Client: Which surface of the target, a DinB family protein from Flammeovirgaceae, does this 69-residue minibinder cover?

Target sequence: MRYFLFFLFFVSTHLAFGQRDDYFSRQYVPMWQRAMEYTMELAEAMPEEYYNYRPKPEMLSFSQQMTHLVKNLYWLNSTYVKGEMNPLKDDDLEGKSKEEIEKLLKDVFDYVLQTAMTIQDKESRAPVKFAGEIMNKERIFYLMRDHMSHHRGQCIIYLRMNNIRPPLYRGW

Starting binder: DEGLSIDERNRRRKERLGRLLEPDFLENAAEFRARFAATSAAGSSAARAELESRLAFQRRSMQDFVEGL

Folding the sequences together gives this model.
């Protein structure tokens, strides 16, 4: 009896310890934290008076690049990861100040961060349909980071075009 | 297909992506409407109007993604 109870306890603790379910979170959270900080550094480095700058008339302005990221991250995370109604209540983000845009960015980056910090491996591998393809939710996380990197790269050029030194790369 | 300008190839890619995303939106919208129908708020015209406003925003978010590429 006594040795059986110790054996069950030992097996139980090994099963719980050996079945960690946060592997994706442990890999993704540092990458997301670094990426969000990197993007915030660009938003901070661009002076207020240049937030409406665009290299050509047909291109998004700096402010529009940033608000495009905000809307995209709210949409992807709410719809394809969490399965909840988009928490962004007002999608008219034109005319926002630098300070307002920085707050919007911090809020959406934290929204994704909290999701990444709490998602368990079983859910991260759960199927979701995006653009006609069935994939794991992990690929939506990769899409969110890839899309941020795509637009961040464009915004780095906006800074350089205005003789502003961009923050150093920290996209690992 | 071959010989198309980059502008025409990009336009067709955006159109194709939009067509691929539309069923996703419709399925998600149907799911949210079903969840709403099961709540105590389902009899409120104001709550129903709010739901439809939020779903319209979801459609604009999808469209913004396609257009912002």

Consultant: Its two helices cover a patch around the target's Trp75, the loop from Gly83 to Asp91, and the stretch from Lys129 to Ala131. All structures and binding effects here are computed rather than measured. Each mutant is compared with the best design so far, the reference.

Client: What does p.Gly68Trp do? That helix 2 glycine only grazes target His68 and His151.

Consultant: It is predicted to boost binding and becomes the reference. The tryptophan rests on target Leu60, probably burying nonpolar surface that glycine cannot reach.

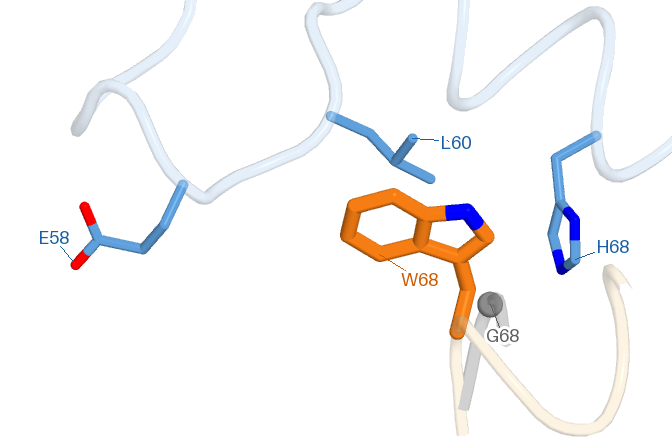
The change p.Gly68Trp, with the old residue gray, the new one orange, and target Glu58, Leu60 and His68 blue. Here and below, any dashes link polar atoms that lie close in one sampled model; the discussion ignores those that don't recur across predictions.

Client: And p.Glu50Asp, p.Phe57Thr and p.Met62Ala, in helix 2? Glu50 has no lasting partner, Phe57 lies along target Lys89 to Asp91, and Met62 meets target Trp75.

Consultant: The calculation strongly disfavors this mutant. Of those loop residues, Thr57 keeps only target Asp91, while Ala62 still meets target Trp75. Shrinking two hydrophobic side chains may cost packing, but no single change can be blamed.

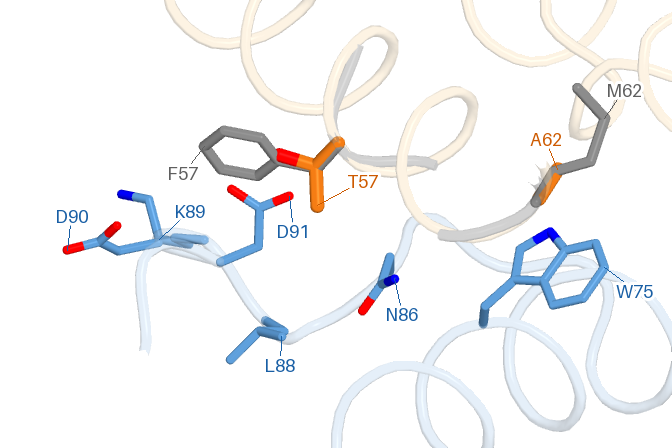
The changes p.Phe57Thr and p.Met62Ala, with target Trp75 and Leu88 to Asp91.

Client: What about p.Phe57Lys, p.Ser61Trp and p.Met62Leu? Phe57 covers that loop, and the other two touch target Trp75.

Consultant: They are computed to be very unfavorable. Lys57 hydrogen-bonds to the target's Lys89 backbone, Trp61 reaches its Lys71, Asn86, Leu88 and Asp91, and Leu62 stays on its Trp75. Despite the added contacts, tryptophan may be too bulky for a serine's place.

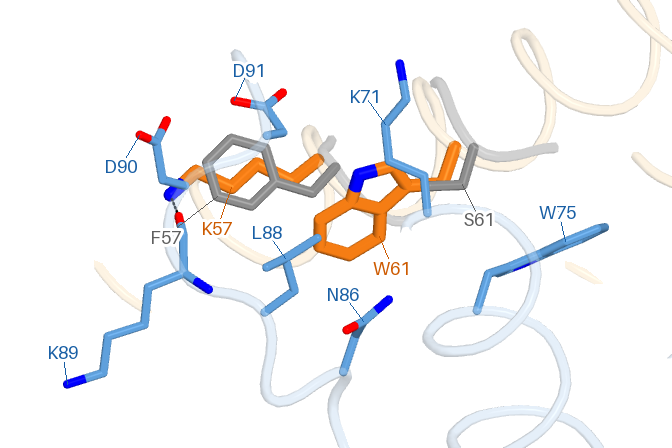
The changes p.Ser61Trp and p.Phe57Lys, with target Lys71, Trp75, Asn86 and Lys89.

Client: Consider p.Arg35Lys, p.Arg54Gln and p.Leu69Ala. Arg35 bonds to the target's Gly83 backbone, Arg54 lies against its Met85 and Lys89, and terminal Leu69 brushes its His150.

Consultant: Together they are predicted to diminish binding. Lys35 keeps the bond, Gln54 gains one to the target's Lys89 backbone, and Ala69 makes only glancing contacts. Neighboring packing shifts, but no clear cause emerges.

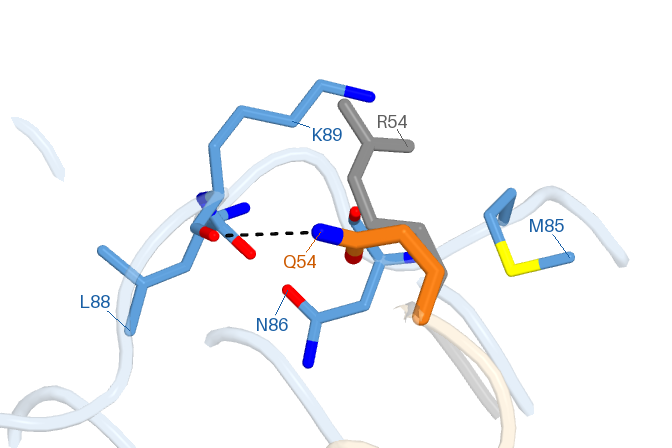
The change p.Arg54Gln, with target Met85, Asn86, Leu88 and Lys89.

Client: And p.Arg54Gly alone? The arginine leans on target Met85 but sits near the like charge of target Lys89.

Consultant: It is strongly disfavored by the calculation. Glycine hardly reaches target Met85. Lost packing and a more flexible helix 2 probably outweigh any relief from repulsion.

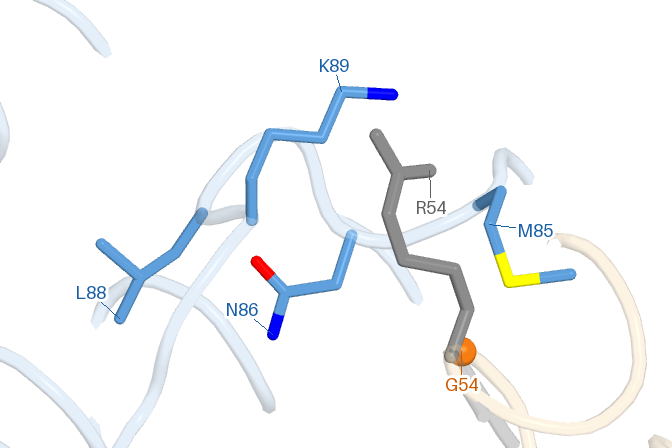
The change p.Arg54Gly, with target Met85 and Lys89.

Client: How does p.Trp68Ser fare, replacing the ring on target Leu60?

Consultant: It is computed to be unfavorable. Serine only skims target His68, His150 and His151, which supports the idea that this position needs reach and bulk.

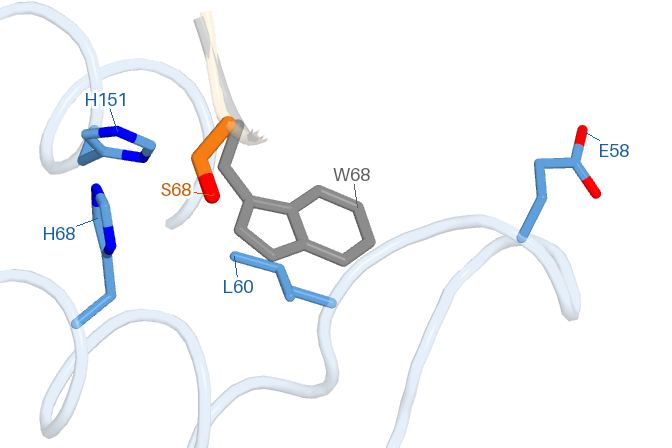
The change p.Trp68Ser, with target Leu60, His68 and His151.

Client: In helix 1, Phe32 covers target Gly83, Glu84 and Met85. What about p.Phe32Asn?

Consultant: It is predicted to diminish binding. Asparagine retains only target Met85, and binder Glu27 loses its salt bridge to target Lys129. A small polar group likely covers this loop poorly.

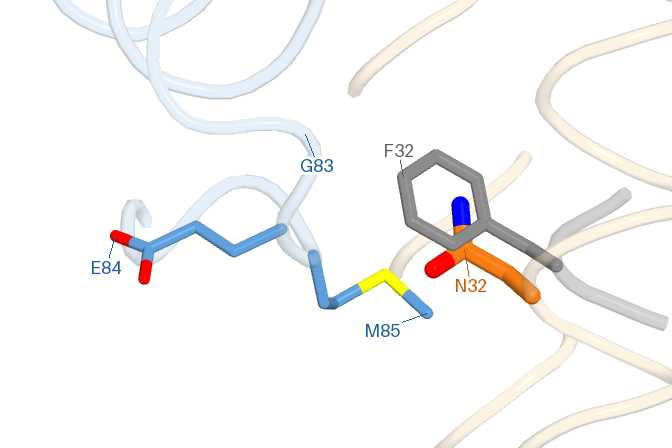
The change p.Phe32Asn, with target Gly83, Glu84 and Met85.

Client: Take p.Leu20Lys, p.Ser53Ala and p.Gln58Ser. Leu20 in helix 1 touches target Ala131; in helix 2, Ser53 has no stable partner and Gln58 touches target Asn86.

Consultant: The calculation favors them, and all three enter the reference. Lys20 still meets target Ala131, Ala53 stays free, and Ser58 hydrogen-bonds to target Asn86. Binder Leu51 now reaches target Met85, and binder Asp24 bonds to the target's Gly132 backbone. The shorter serine may let the helices settle closer, though its share is not isolated.

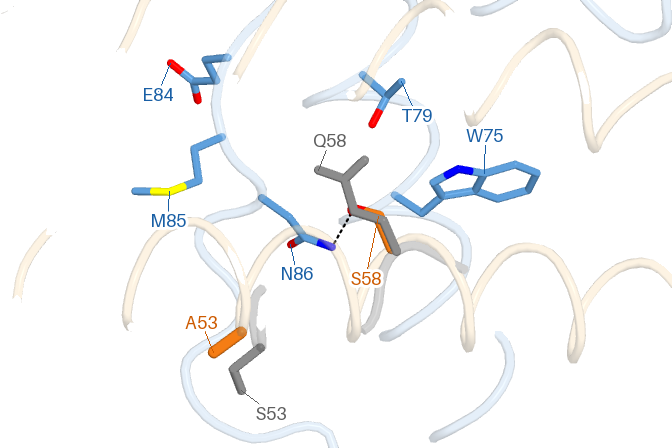
The changes p.Gln58Ser and p.Ser53Ala, with target Trp75, Thr79, Met85 and Asn86.

Client: What of p.Phe32Leu, p.Phe57Thr and p.Met62Ala? The old residues contact the target at Gly83 and Glu84, Leu88 to Asp91, and Trp75, respectively.

Consultant: This mutant is computed to be very unfavorable. It cannot be placed reliably on the target, so its contacts are unknown. Trimming three packing residues at once may remove too much support.

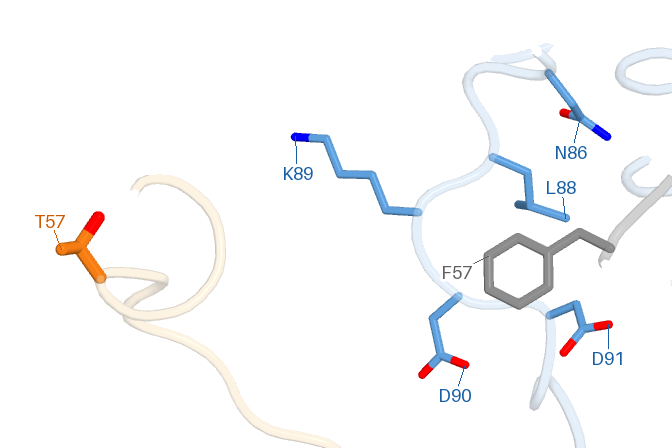
The change p.Phe57Thr, overlaid on the reference's pose, with target Asn86 and Leu88 to Asp91.

Client: And p.Pro23Ala, p.Glu50Asp and p.Met62Ala? Only Met62 has a consistent partner, target Trp75.

Consultant: They are predicted to boost binding and are carried forward. Ala62 still touches target Trp75, and the other two remain free. Binder Asp24, Phe65 and Trp68 gain contacts with target Tyr80, Leu143 and Met59, respectively, while some others lapse. Removing a proline may regularize helix 1, but the credit belongs to the group.

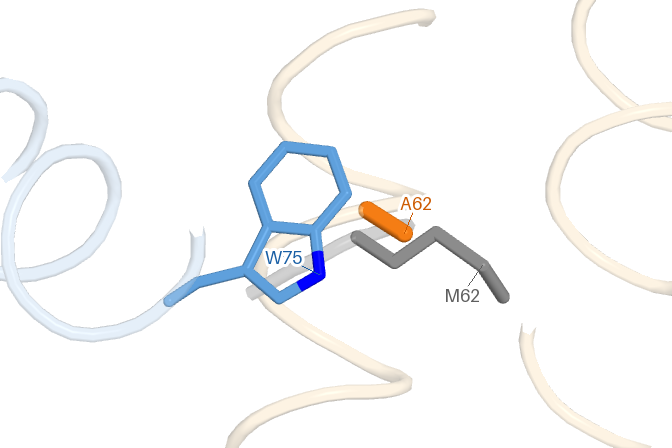
The change p.Met62Ala, with target Trp75.

Client: On that reference, what about p.Phe32Leu, p.Ser44Asn and p.Phe57Thr? The phenylalanines cover target Gly83 to Met85 and Leu88 to Asp91; Ser44, in the binder's loop, has no partner.

Consultant: The mutant is computed to be neutral, so the reference stays. Leu32 holds target Glu84 and Met85, and Asn44 is free. Thr57 bonds to the backbone of target Leu88 and Lys89, and binder Asp50 forms a salt bridge with that lysine, perhaps offsetting lost ring packing.

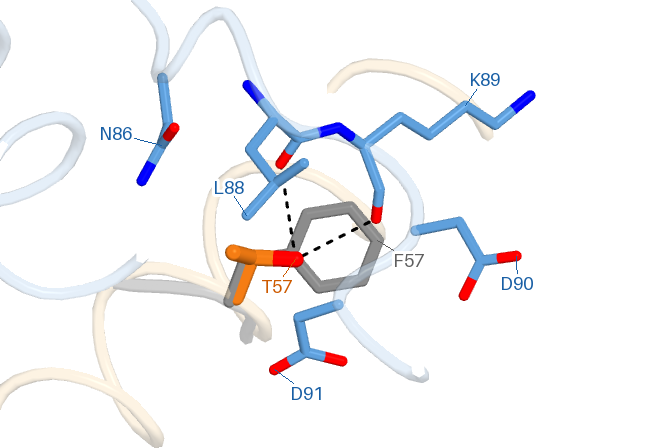
The change p.Phe57Thr within this combination, with target Leu88 to Asp91.

Client: Then p.Phe57Thr by itself, removing the ring from target Leu88 to Asp91?

Consultant: Predicted binding is about unchanged, and Phe57 stays. The same backbone bonds and salt bridge appear. This mutant contains Asp50, Thr57 and Ala62, the trio strongly disfavored earlier, so their effect seems to depend on the surrounding sequence.

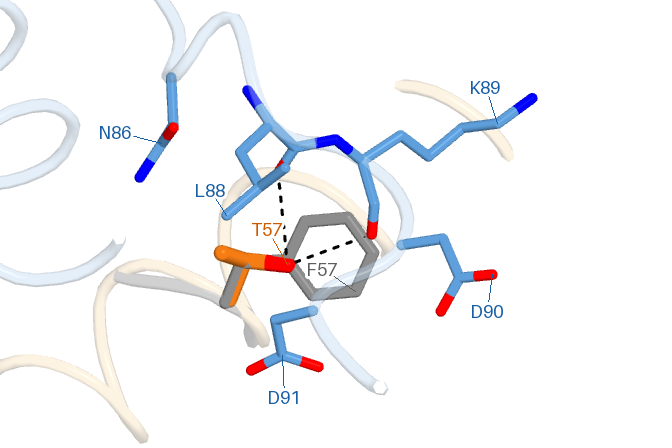
The change p.Phe57Thr alone, with target Leu88, Lys89 and Asp91.

Client: How about p.Glu27Val, p.Arg35Ala and p.Leu69Gln? Glu27 pairs with target Lys129, Arg35 bonds to target Gly83, and Leu69 grazes target His150.

Consultant: They are predicted to diminish binding sharply. Gln69 bonds to target His147, but Val27 and Ala35 lose their partners, and binder Ser58 loses its bond to target Asn86. Removing both polar anchors from helix 1 is a plausible cause.

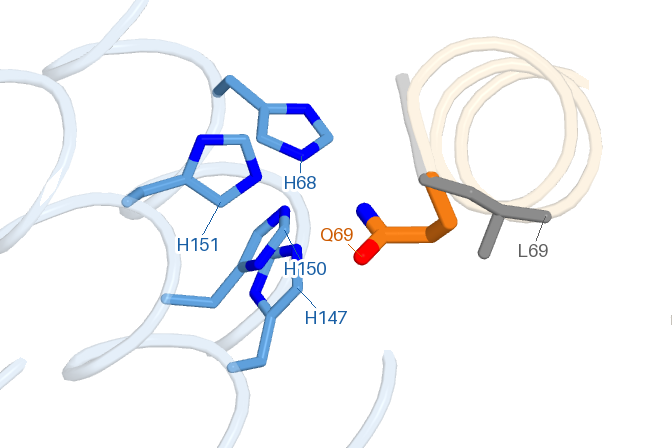
The change p.Leu69Gln, with target His68, His147, His150 and His151.

Client: Does p.Glu31Val matter? That helix 1 glutamate has no lasting target contact.

Consultant: It is computed to be neutral and is not kept. Valine finds no partner either, which probably explains the result.

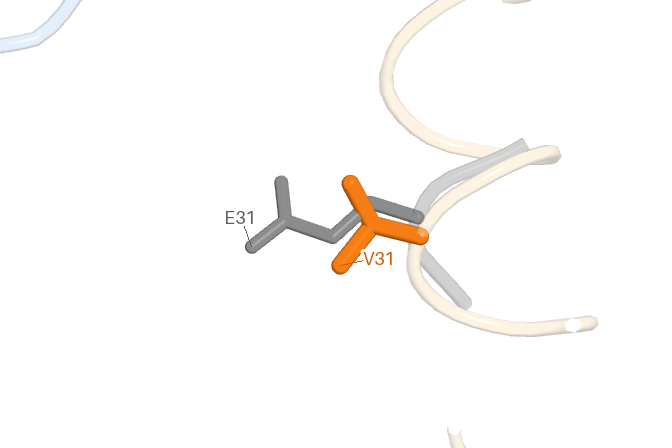
The change p.Glu31Val, with no target residue near enough to draw.

Client: And p.Phe25Tyr, also in helix 1, with p.Glu31Val and p.Ser44Asn? None of the old residues steadily engages the target.

Consultant: The calculation shows no real preference, so the reference stands. The replacements also stay off the target, where altered polarity apparently matters little.

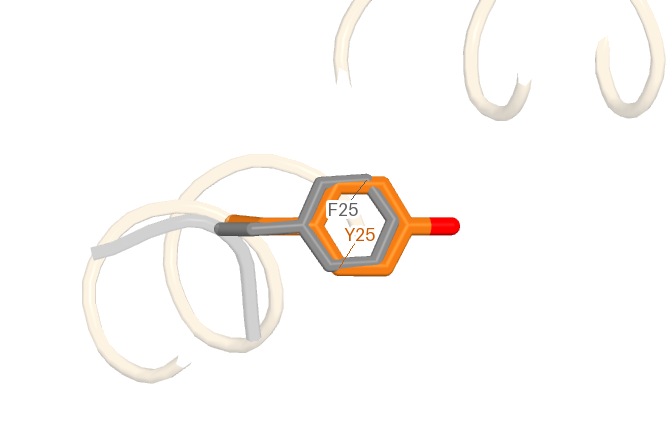
The change p.Phe25Tyr, with no target residue in drawing range.

Client: What about p.Ala41Gln, at a binder loop position with no regular partner?

Consultant: Predicted binding stays about level, and alanine remains. Glutamine gains no stable contact and presumably faces solvent.

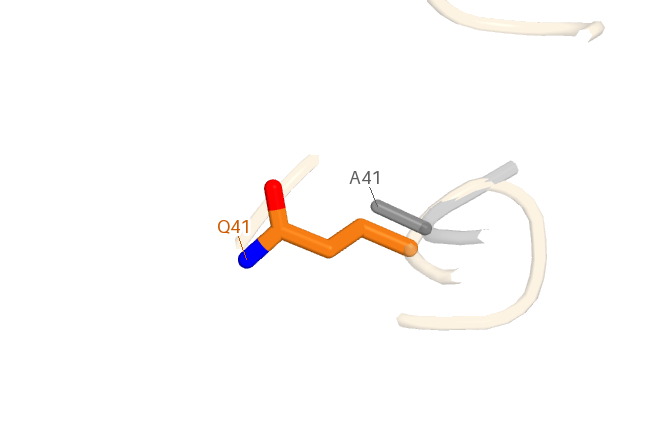
The change p.Ala41Gln, with no target residue close enough to show.

Client: Which design is best overall?

Consultant: The one carrying p.Leu20Lys, p.Pro23Ala, p.Glu50Asp, p.Ser53Ala, p.Gln58Ser, p.Met62Ala and p.Gly68Trp. The calculation strongly favors it over the start, and its interface is predicted with confidence.

Final binder: DEGLSIDERNRRRKERLGRKLEADFLENAAEFRARFAATSAAGSSAARADLEARLAFSRRSAQDFVEWL

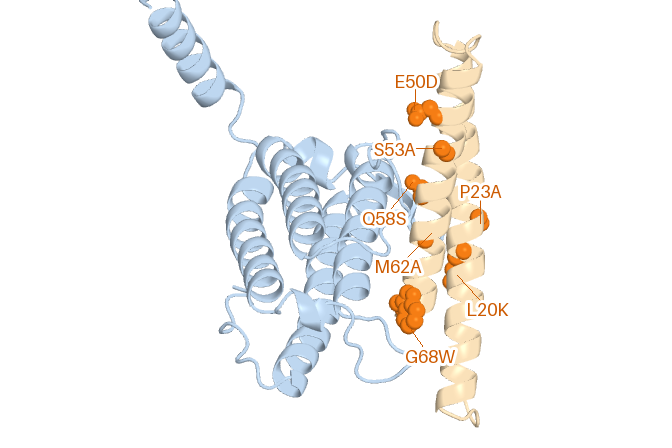
The final complex, with the target pale blue, the binder pale orange, and side chains that differ from the start as orange spheres.

Client: So what does this target want from a binder?

Consultant: The predictions favor a large aromatic at binder position 68, against target Met59, Leu60 and His68, and a hydrophobic residue at 32 and a long side chain at 54, both on target Met85. Single changes support each of these. Binder Leu21 and Phe65 flank target Trp75, though neither is varied.

With less certainty, they favor small residues at binder positions 58 and 61, and a polar set on helix 1: Asp24, Glu27 and Arg35, facing target Tyr80, Lys129 and Gly83. In the final setting, binder position 62 accepts alanine, and 57 takes either phenylalanine for packing or threonine for backbone bonds.

They disfavor glycine at binder position 54, asparagine at 32 and small residues at 68, and offer little gain from the changes at 25, 31, 41 and 44. Trimming several contact residues together is risky, since changes tolerated in one design can be strongly disfavored in another.